Side-chain edits in a nanobody against a repressor

The nanobody covered a surface of its target, a repressor protein, made mostly of loops: the N-terminal segment, a short charged patch, and a stretch bearing arginines and a histidine, with a few helical residues alongside.

Target sequence: MSAILTPTKGESLLLHRRRKNLNQIEAAKEYDVHVDKYRDWEADRRLDDQPRRHLGELKPHEVCFLLRRRAGKTQREVAAALGCTRLWVIQMEDGKAPVERLREYWNI

Starting nanobody: EVQLVESGGGLVQPGGSLRLSCAASGFEASEAQMSWVRQAPGKGLEWIGTIWFEDSPDYNPSLKSLVTISRDNSKNTLYLQMNSLRAEDTATYYCAAQEMKKDKDKFTPKDYWGQGTTVTVSS

Predicted starting complex, target first:
């Protein structure tokens, strides 16, 4: 494990939702809130009453996904830099393809 | 200036206990996510646990039974209590903190790391 990333509360909600394969509307229902409020939570736009999720150790593909979002880069931009398809970046970030090229790109 | 200073490391016998401290300055520890991470000689970083604003720690499942993370807000200090120590727990232990800073319409993280304190478990 060559790199450690501490998720924000919003990032913890996002990763939890992705682990359960939920969209934001479905995730908002689990907290009994309107999806607009959930989106604010997930984006760290709203910190008071913001919940968190205990994720344990993050998976390599999750770290890559968060690093891209923090860098403000699109999956298309990363795909161009790697010389591969956007779909392949999506699959790597979803943990559905080996992440080695993506880990090398982020130097992790 | 943000600083994190770990202390309390040293030599301890197998089966022993040790409490590490991380003194924070330049921010309020009660308003940050704070973590403990360790690195055994010749190995990568291993996440131990994170204590969040609500003081409800999240732990690495493989270490959960051996460690307790706590925070004393009056001293702006994070603690790591380790019990039943083994030779494999020999490592440099790092404190890390995440401060959330307002940036236009959202808050973004800023991460800080301490220099580490060394724990050696040996008979």
């Amino acid at each position: 494990m060559s790199a450690i990333l501490t998720p924000t509360k919003g990032e913890s909600l996002l990763l939890h939702r992705r682990r359960k394969n939920l969209n934001q509307i479905e995730a908002a229902k689990e907290y009994d809130v309107h999806v607009d409020k959930y989106r604010d939570w997930e984006a760290d736009r709203r910190l008071d009453d913001q919940p968190r999720r205990h994720l344990g150790e993050l998976k390599p593909h999750e770290v890559c996904f968060l690093l891209r979002r923090r860098a403000g880069k699109t999956q298309r931009e990363v795909a161009a830099a790697l010389g591969c398809t956007r779909l392949w970046v999506i699959q790597m970030e979803d943990g559905k393809a080996p992440v080695e090229r993506l880990r090398e790109y982020w130097n992790i | 200036e943000v600083q994190l200073v770990e202390s309390g490391g040293g030599l301890v016998q197998p089966g022993g206990s040790l409490r590490l401290s991380c003194a924070a300055s330049g921010f309020e520890a009660s308003e940050a996510q704070m973590s403990w991470v360790r690195q055994a000689p010749g190995k990568g970083l291993e996440w131990i646990g994170t204590i969040w604003f609500e003081d409800s720690p999240d732990y690495n499942p493989s270490l959960k039974s051996l460690v307790t993370i706590s925070r004393d807000n009056s001293k702006n200090t994070l603690y790591l209590q380790m019990n039943s120590l083994r030779a494999e727990d020999t490592a440099t232990y790092y404190c890390a903190a995440q401060e959330m800073k307002k940036d236009k319409d959202k808050f973004t993280p800023k991460d800080y790391w301490g220099q580490g304190t060394t724990v050696t478990v040996s008979s």

All structures and binding outcomes here were predicted by computer, not measured. Numbering is sequential along each chain rather than by an antibody scheme, and residues are the binder's unless marked as the target's.

At the start, CDR2 lay along the target's loop from Arg52 to Gly56, while CDR3 reached the target's Thr6, Thr8, Arg70 and the patch around Asp44. Gln33 in CDR1 and framework Val37 and Leu45 also met the N-terminal segment. Each round edited the best design so far, the incumbent, and was judged against it.

Round 1 combined Asp58→Arg in CDR2 with Lys106→Ala in CDR3. The variant's affinity was estimated to be far lower than the incumbent's. Asp58 had hydrogen bonded to the target's His54 and the backbone of its Leu55 and Gly56, while Lys106 had rested against target Arg45. No reliable pose emerged, and either the charge reversal or the shortened side chain could have been responsible.

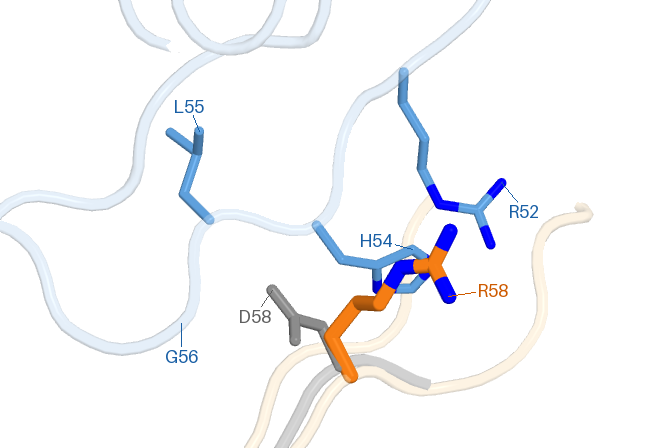
Asp58→Arg on the earlier pose, with the old side chain gray, the new one orange, and target Arg52, His54, Leu55 and Gly56 blue. Only one of the repeated predictions is pictured each time, with dashes for its possible hydrogen bonds; the text follows the consensus of the predictions, so the two can differ.

In round 2, Ser56→Asp in CDR2 likely tied with the incumbent on binding. Its backbone hydrogen bond moved from target Arg52 to target His54. Val37 and Leu45 came away from target Ile4, and Glu54 lost its salt bridge to target Lys9. The interface apparently tolerated this rearrangement, but the edit was not kept.

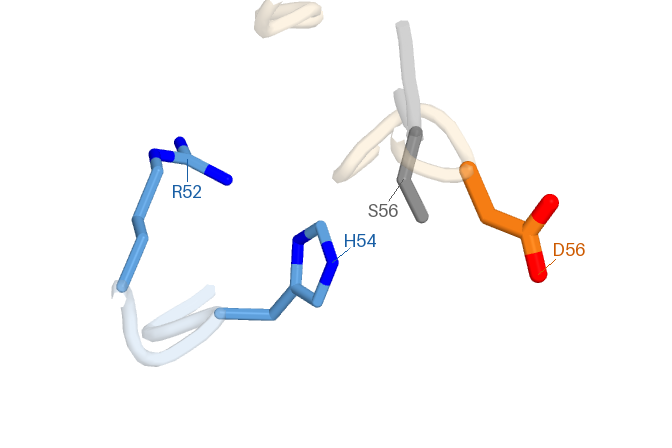
Ser56→Asp beside target Arg52 and His54.

Carrying Pro57→Thr in CDR2 and Gln98→Ser in CDR3, the round 3 binder was predicted to be severely impaired in binding relative to the incumbent. Pro57 had only grazed target His54, whereas Gln98 had hydrogen bonded to the backbone of target Thr6. Serine may be too short for that bond, and losing proline may loosen CDR2, but the complex was too uncertain to show either effect.

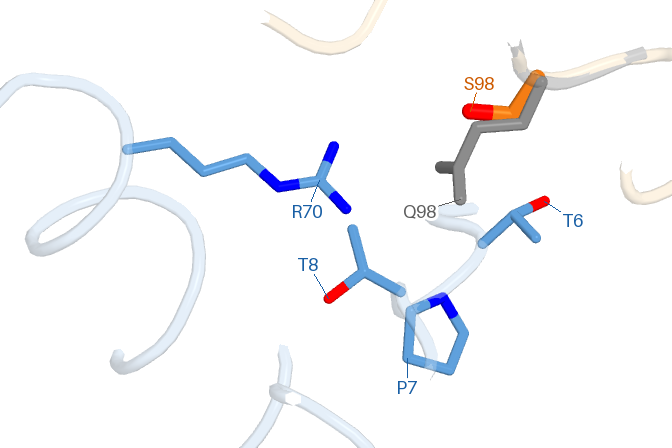
Gln98→Ser on the earlier pose, with target Thr6, Pro7, Thr8 and Arg70.

In round 4, Glu31→Asn in CDR1 raised predicted binding. Neither residue held a steady contact with the target. Elsewhere, framework Trp47 gained packing against target Ile4, and the bridge from Glu54 to target Lys9 disappeared. These shifts did not clearly explain the gain. The variant became the incumbent.

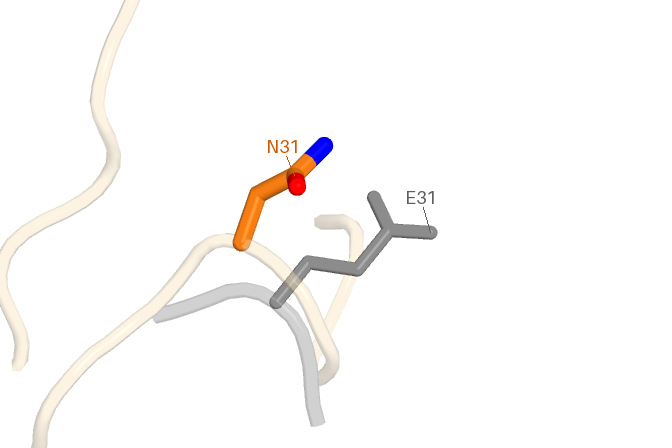
Glu31→Asn, with no target residue near enough to draw.

Round 5 paired Asp55→Ala in CDR2 with Pro109→Leu in CDR3. Estimated affinity fell far below the incumbent's. Asp55 had formed a salt bridge with target Arg52 in the incumbent, and Pro109 had sat against target Thr8. Alanine cannot pair with a charge and leucine lacks proline's compact ring, so both were plausible causes. The variant could not be placed with confidence.

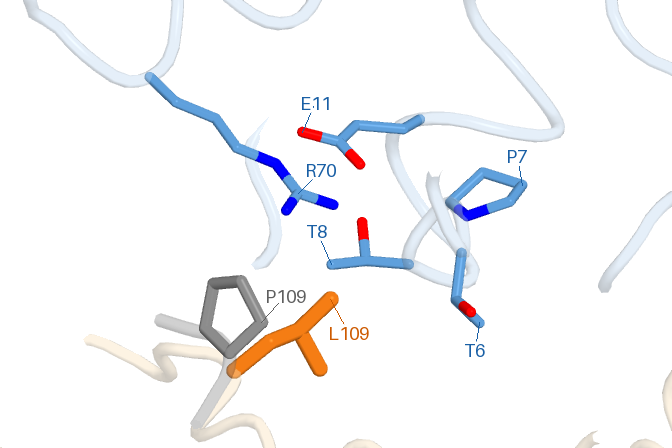
Pro109→Leu on the earlier pose, with target Thr6, Pro7, Thr8, Glu11 and Arg70.

Against the incumbent, round 6's Lys106→Leu likely lost on binding by a wide margin. Lysine had lain against target Arg45, and the leucine variant had no dependable pose. Hydrophobicity alone seemed insufficient here, perhaps because a long, flexible chain can run alongside arginine with its charged tip in water, which branched leucine cannot imitate.

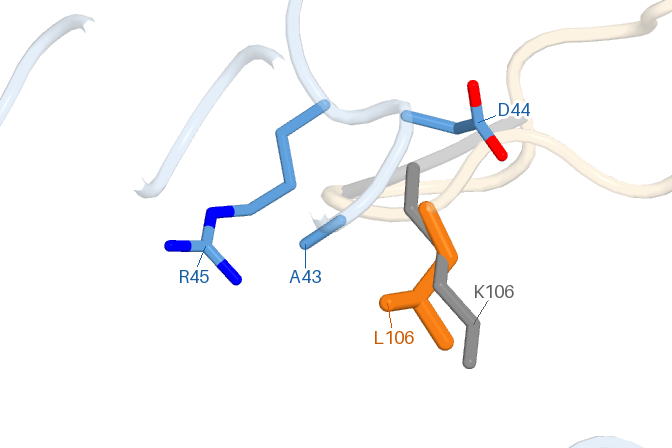
Lys106→Leu on the earlier pose, near target Ala43, Asp44 and Arg45.

With Pro109→Gln in round 7, the binder was expected to bind much more weakly than the incumbent. The ring that had met target Thr8 was gone, and the binding geometry became uncertain. Proline restricts its own backbone, so it may have held CDR3 in shape as well as supplying a contact, a reading that also fits round 5.

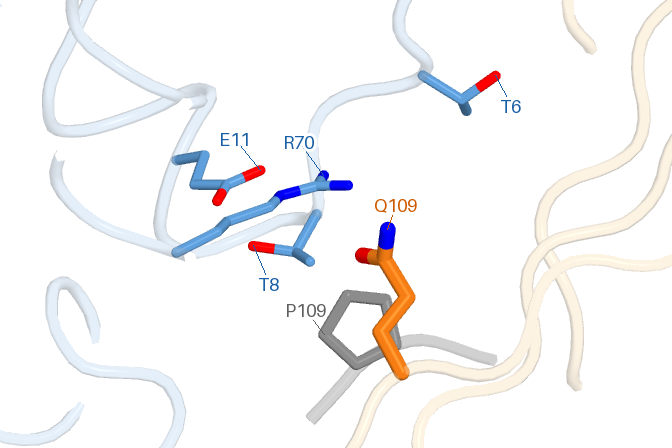
Pro109→Gln on the earlier pose, near target Thr6, Thr8, Glu11 and Arg70.

In round 8, Asp58→Thr sharply lowered predicted binding. Threonine still leaned on target His54 but made no hydrogen bonds to the backbone of target Leu55 and Gly56. Trp47 also left target Ile4, and Ser56 lost its backbone bond to target Arg52. New contacts from Pro109 to target Arg70 and Trp113 to target Ile4 did not compensate. A carboxylate can accept bonds from successive backbone NH groups, which probably made aspartate the better match.

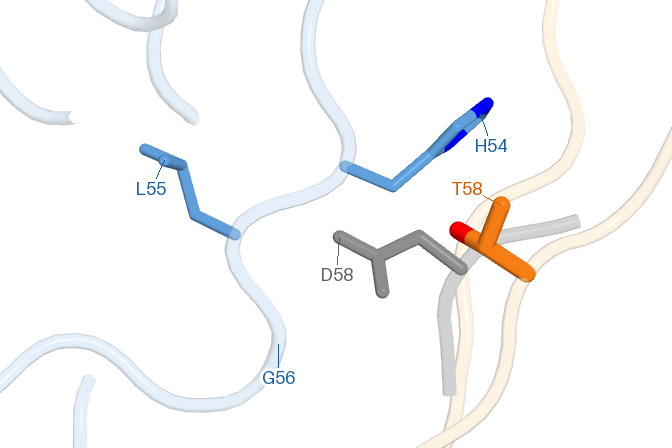
Asp58→Thr beside target His54, Leu55 and Gly56.

Round 9 tried Asp58→Gly, and affinity was estimated to be lower than the incumbent's. Glycine gave up the same hydrogen bonds and only brushed target His54, yet it cost less than threonine had. One possible reason is that a branched side chain obstructed the target's loop, whereas glycine merely left a gap.

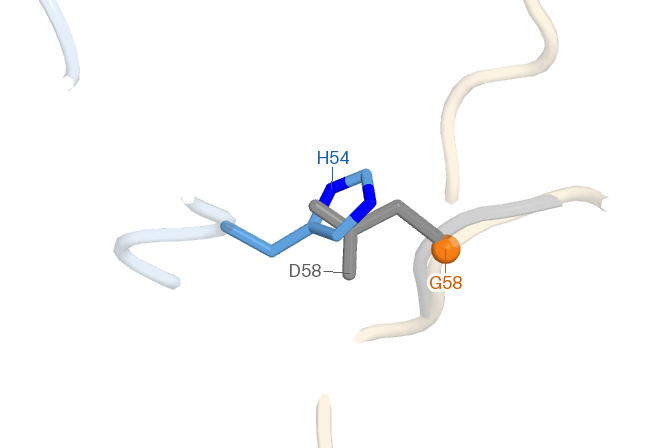
Asp58→Gly near target His54, with the old binder laid onto the new pose.

Round 10 joined Trp52→Phe in CDR2 with Lys106→Asp, and the pair likely lost heavily to the incumbent on binding. Trp52 had lain against the target's Lys9 and Arg52, and Lys106 against its Arg45. Although aspartate might seem a natural partner for that arginine, no trustworthy pose resulted. Round 6 made the loss of lysine a suspect, but phenylalanine's effect was not isolated.

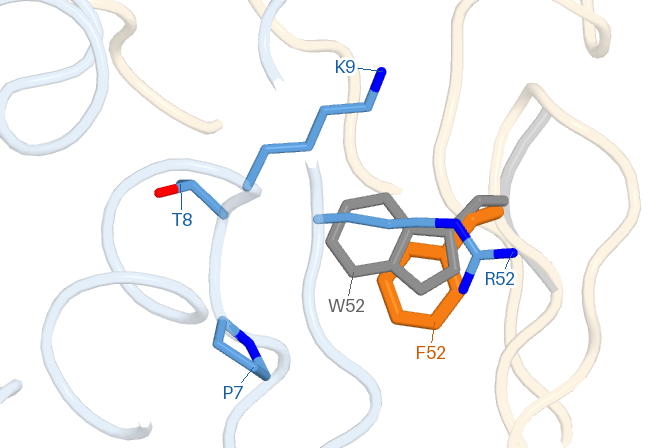
Trp52→Phe on the earlier pose, with target Pro7, Thr8, Lys9 and Arg52.

Carrying Glu28→Thr and Ala32→Asp in CDR1, the round 11 binder was improved in predicted binding over the incumbent. Neither position touched the target steadily, before or after. Trp113 replaced Trp47 against target Ile4, and Ser56 lost its backbone bond to target Arg52. An indirect effect on loop shape was possible, though the contacts gave no clear explanation and neither edit could be credited alone. Both joined Asn31 in the new incumbent.

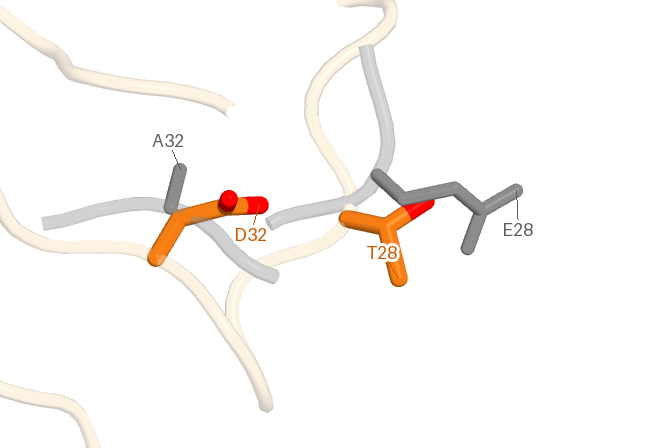
Glu28→Thr and Ala32→Asp, with no target residue close enough to show.

In round 12, Phe107→Gln in CDR3 greatly reduced computed binding. Glutamine kept the backbone-to-backbone hydrogen bond with target Asp44 and the contact with target Leu47, but lost the packing against target Arg45. Ser56 also switched its backbone bond from the target's His54 to its Arg52. An aromatic ring offers arginine a broad, flat surface, which a slimmer polar amide probably could not replace.

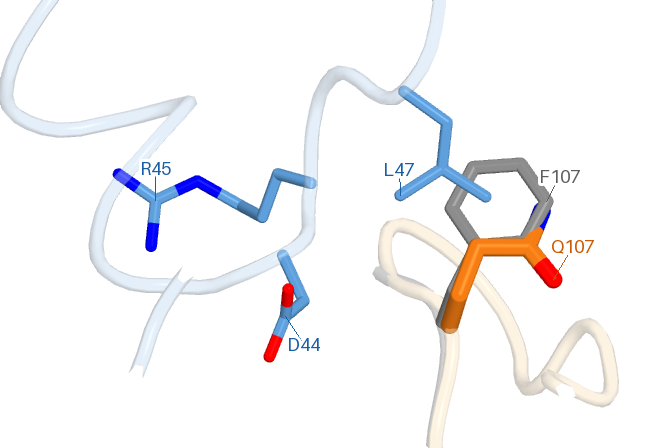
Phe107→Gln beside target Asp44, Arg45 and Leu47.

Round 13 combined Asp58→Val with Asp111→His in CDR3. The variant's estimated affinity was much lower than the incumbent's. Asp111 had by then been only in glancing contact with target Arg70, while Asp58 still bonded to the backbone of target Leu55 and Gly56. Valine branches like threonine and has no polar group, so it may have repeated the problem of round 8. With no credible pose, a contribution from histidine remained possible.

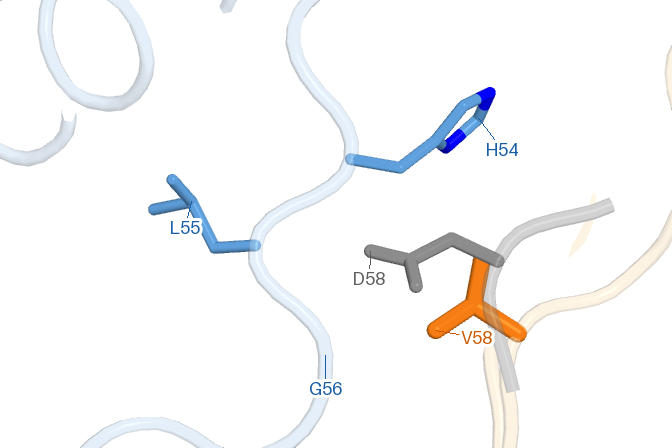
Asp58→Val with target His54, Leu55 and Gly56.

In round 14, Gln98→Pro likely fell far behind the incumbent on binding. Glutamine had bonded to the backbone of target Thr6, and the variant found no convincing placement. Proline has no side-chain amide and constrains the main chain, so it may have both removed that bond and bent the base of CDR3.

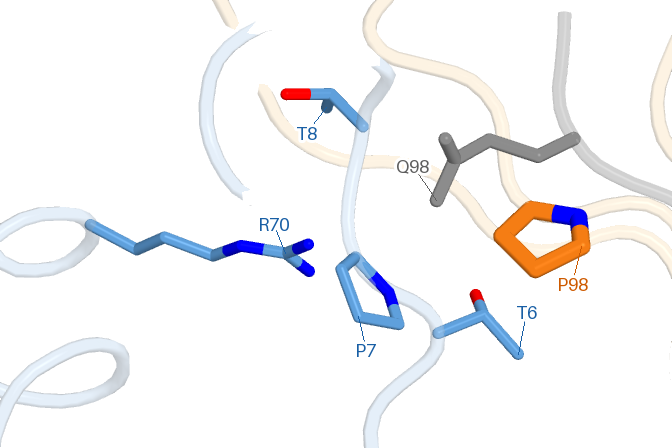
Gln98→Pro on the earlier pose, near target Thr6, Pro7, Thr8 and Arg70.

Bearing Gln98→Glu and Phe107→Asp, the round 15 binder was modelled as badly impaired in binding compared with the incumbent. Glutamate matches glutamine's reach toward target Thr6 but cannot donate a hydrogen bond to a backbone carbonyl. Aspartate removed the ring that had covered target Arg45 and Leu47. Either could have hurt, and the new contacts were too uncertain to read.

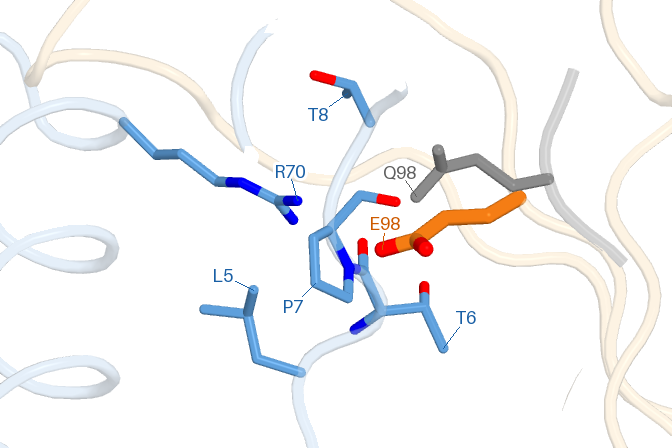
Gln98→Glu on the earlier pose, with target Leu5, Thr6, Pro7, Thr8 and Arg70.

In round 16, Trp52→Asp raised predicted binding. Tryptophan had spread across the target's Thr8, Lys9 and Arg52. Aspartate touched only that arginine but formed a salt bridge with it. The same arginine gained a hydrogen bond from Gln33 and backbone hydrogen bonds with Thr50 and Ser56, suggesting that a small acid let it settle among polar partners where the bulky ring had stood. The edit was carried into the new incumbent.

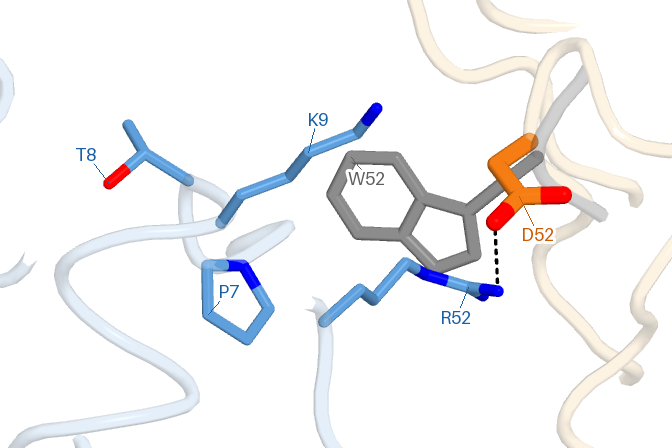
Trp52→Asp beside target Pro7, Thr8, Lys9 and Arg52.

Round 17 paired Gln33→Tyr with Gln98→Glu, and affinity was estimated to be far below the incumbent's. Gln33 had hydrogen bonded to both the target's Pro7 backbone and its Arg52. Gln98 had bonded to the target's Thr6 backbone while nestling against its Thr6 and Thr8. Tyrosine's bulk or glutamate's charge could have upset this arrangement, but no reliable complex was obtained.

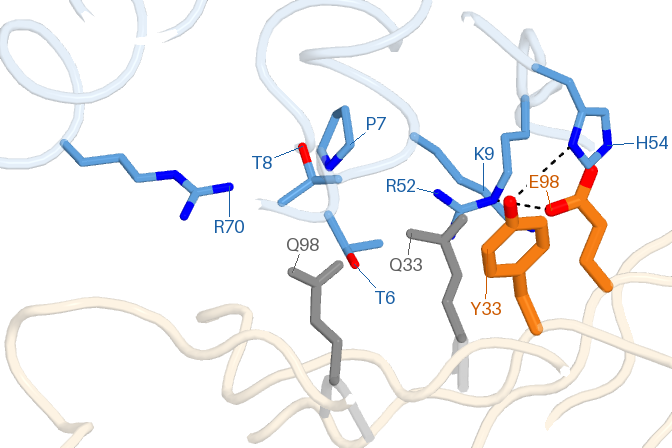
Gln33→Tyr and Gln98→Glu with target Thr6, Pro7, Thr8, Lys9, Arg52, His54 and Arg70.

In round 18, Gln33→Leu with Asp58→Ile likely lost to the incumbent on binding by a large margin. Leucine touched target Thr6 and Arg52, and isoleucine touched target His54, but the hydrogen bonds at both positions vanished. So did the bonds from Thr50 to target Arg52 and Ser56 to target His54, along with Gln98's packing against target Thr6. Pro109 gained packing and Asp111 a salt bridge with target Arg70, which apparently could not make up for the lost polar network.

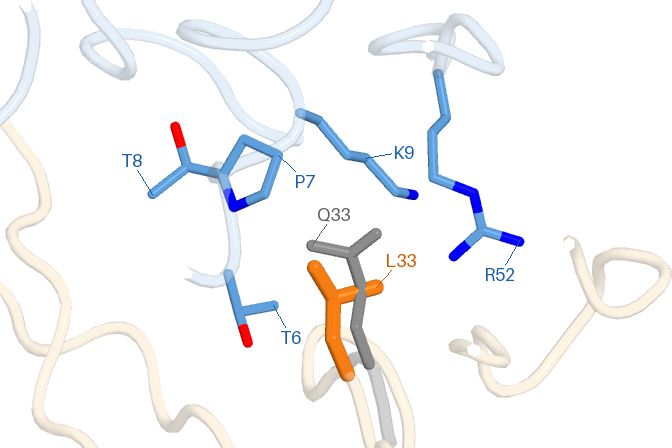
Gln33→Leu beside target Thr6, Pro7, Thr8, Lys9 and Arg52.

The best design overall was the round 16 variant, carrying Glu28→Thr, Glu31→Asn, Ala32→Asp and Trp52→Asp. It was predicted to bind far better than the start, with a confidently modelled interface.

Its sequence: EVQLVESGGGLVQPGGSLRLSCAASGFTASNDQMSWVRQAPGKGLEWIGTIDFEDSPDYNPSLKSLVTISRDNSKNTLYLQMNSLRAEDTATYYCAAQEMKKDKDKFTPKDYWGQGTTVTVSS

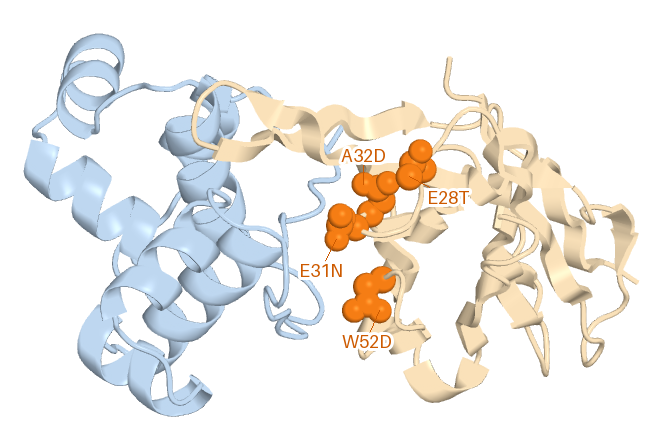
The whole final complex, with the target pale blue, the binder pale orange, and side chains that differ from the start as orange spheres.

For this target, the predictions favored polar side chains fitted to exposed loop backbone: aspartate at binder position 58 for target Leu55 and Gly56, and glutamine at 98 for target Thr6. Glutamine at 33 seemed to serve target Pro7 likewise, though it was never edited alone. At binder position 52, a small acid facing target Arg52 was preferred to tryptophan.

In CDR3, the predictions favored long Lys106 and aromatic Phe107 against target Arg45, and rigid Pro109 against target Thr8. Met100 and the hydrophobic framework residues around target Ile4 added packing but were not varied. Thr28, Asn31 and Asp32 were favored as a set without steady contacts of their own. The changes to avoid, on these predictions, were branched or nonpolar replacements for Asp58, loss of the amide at 98, and removal of the lysine, aromatic ring or proline that CDR3 laid against the target.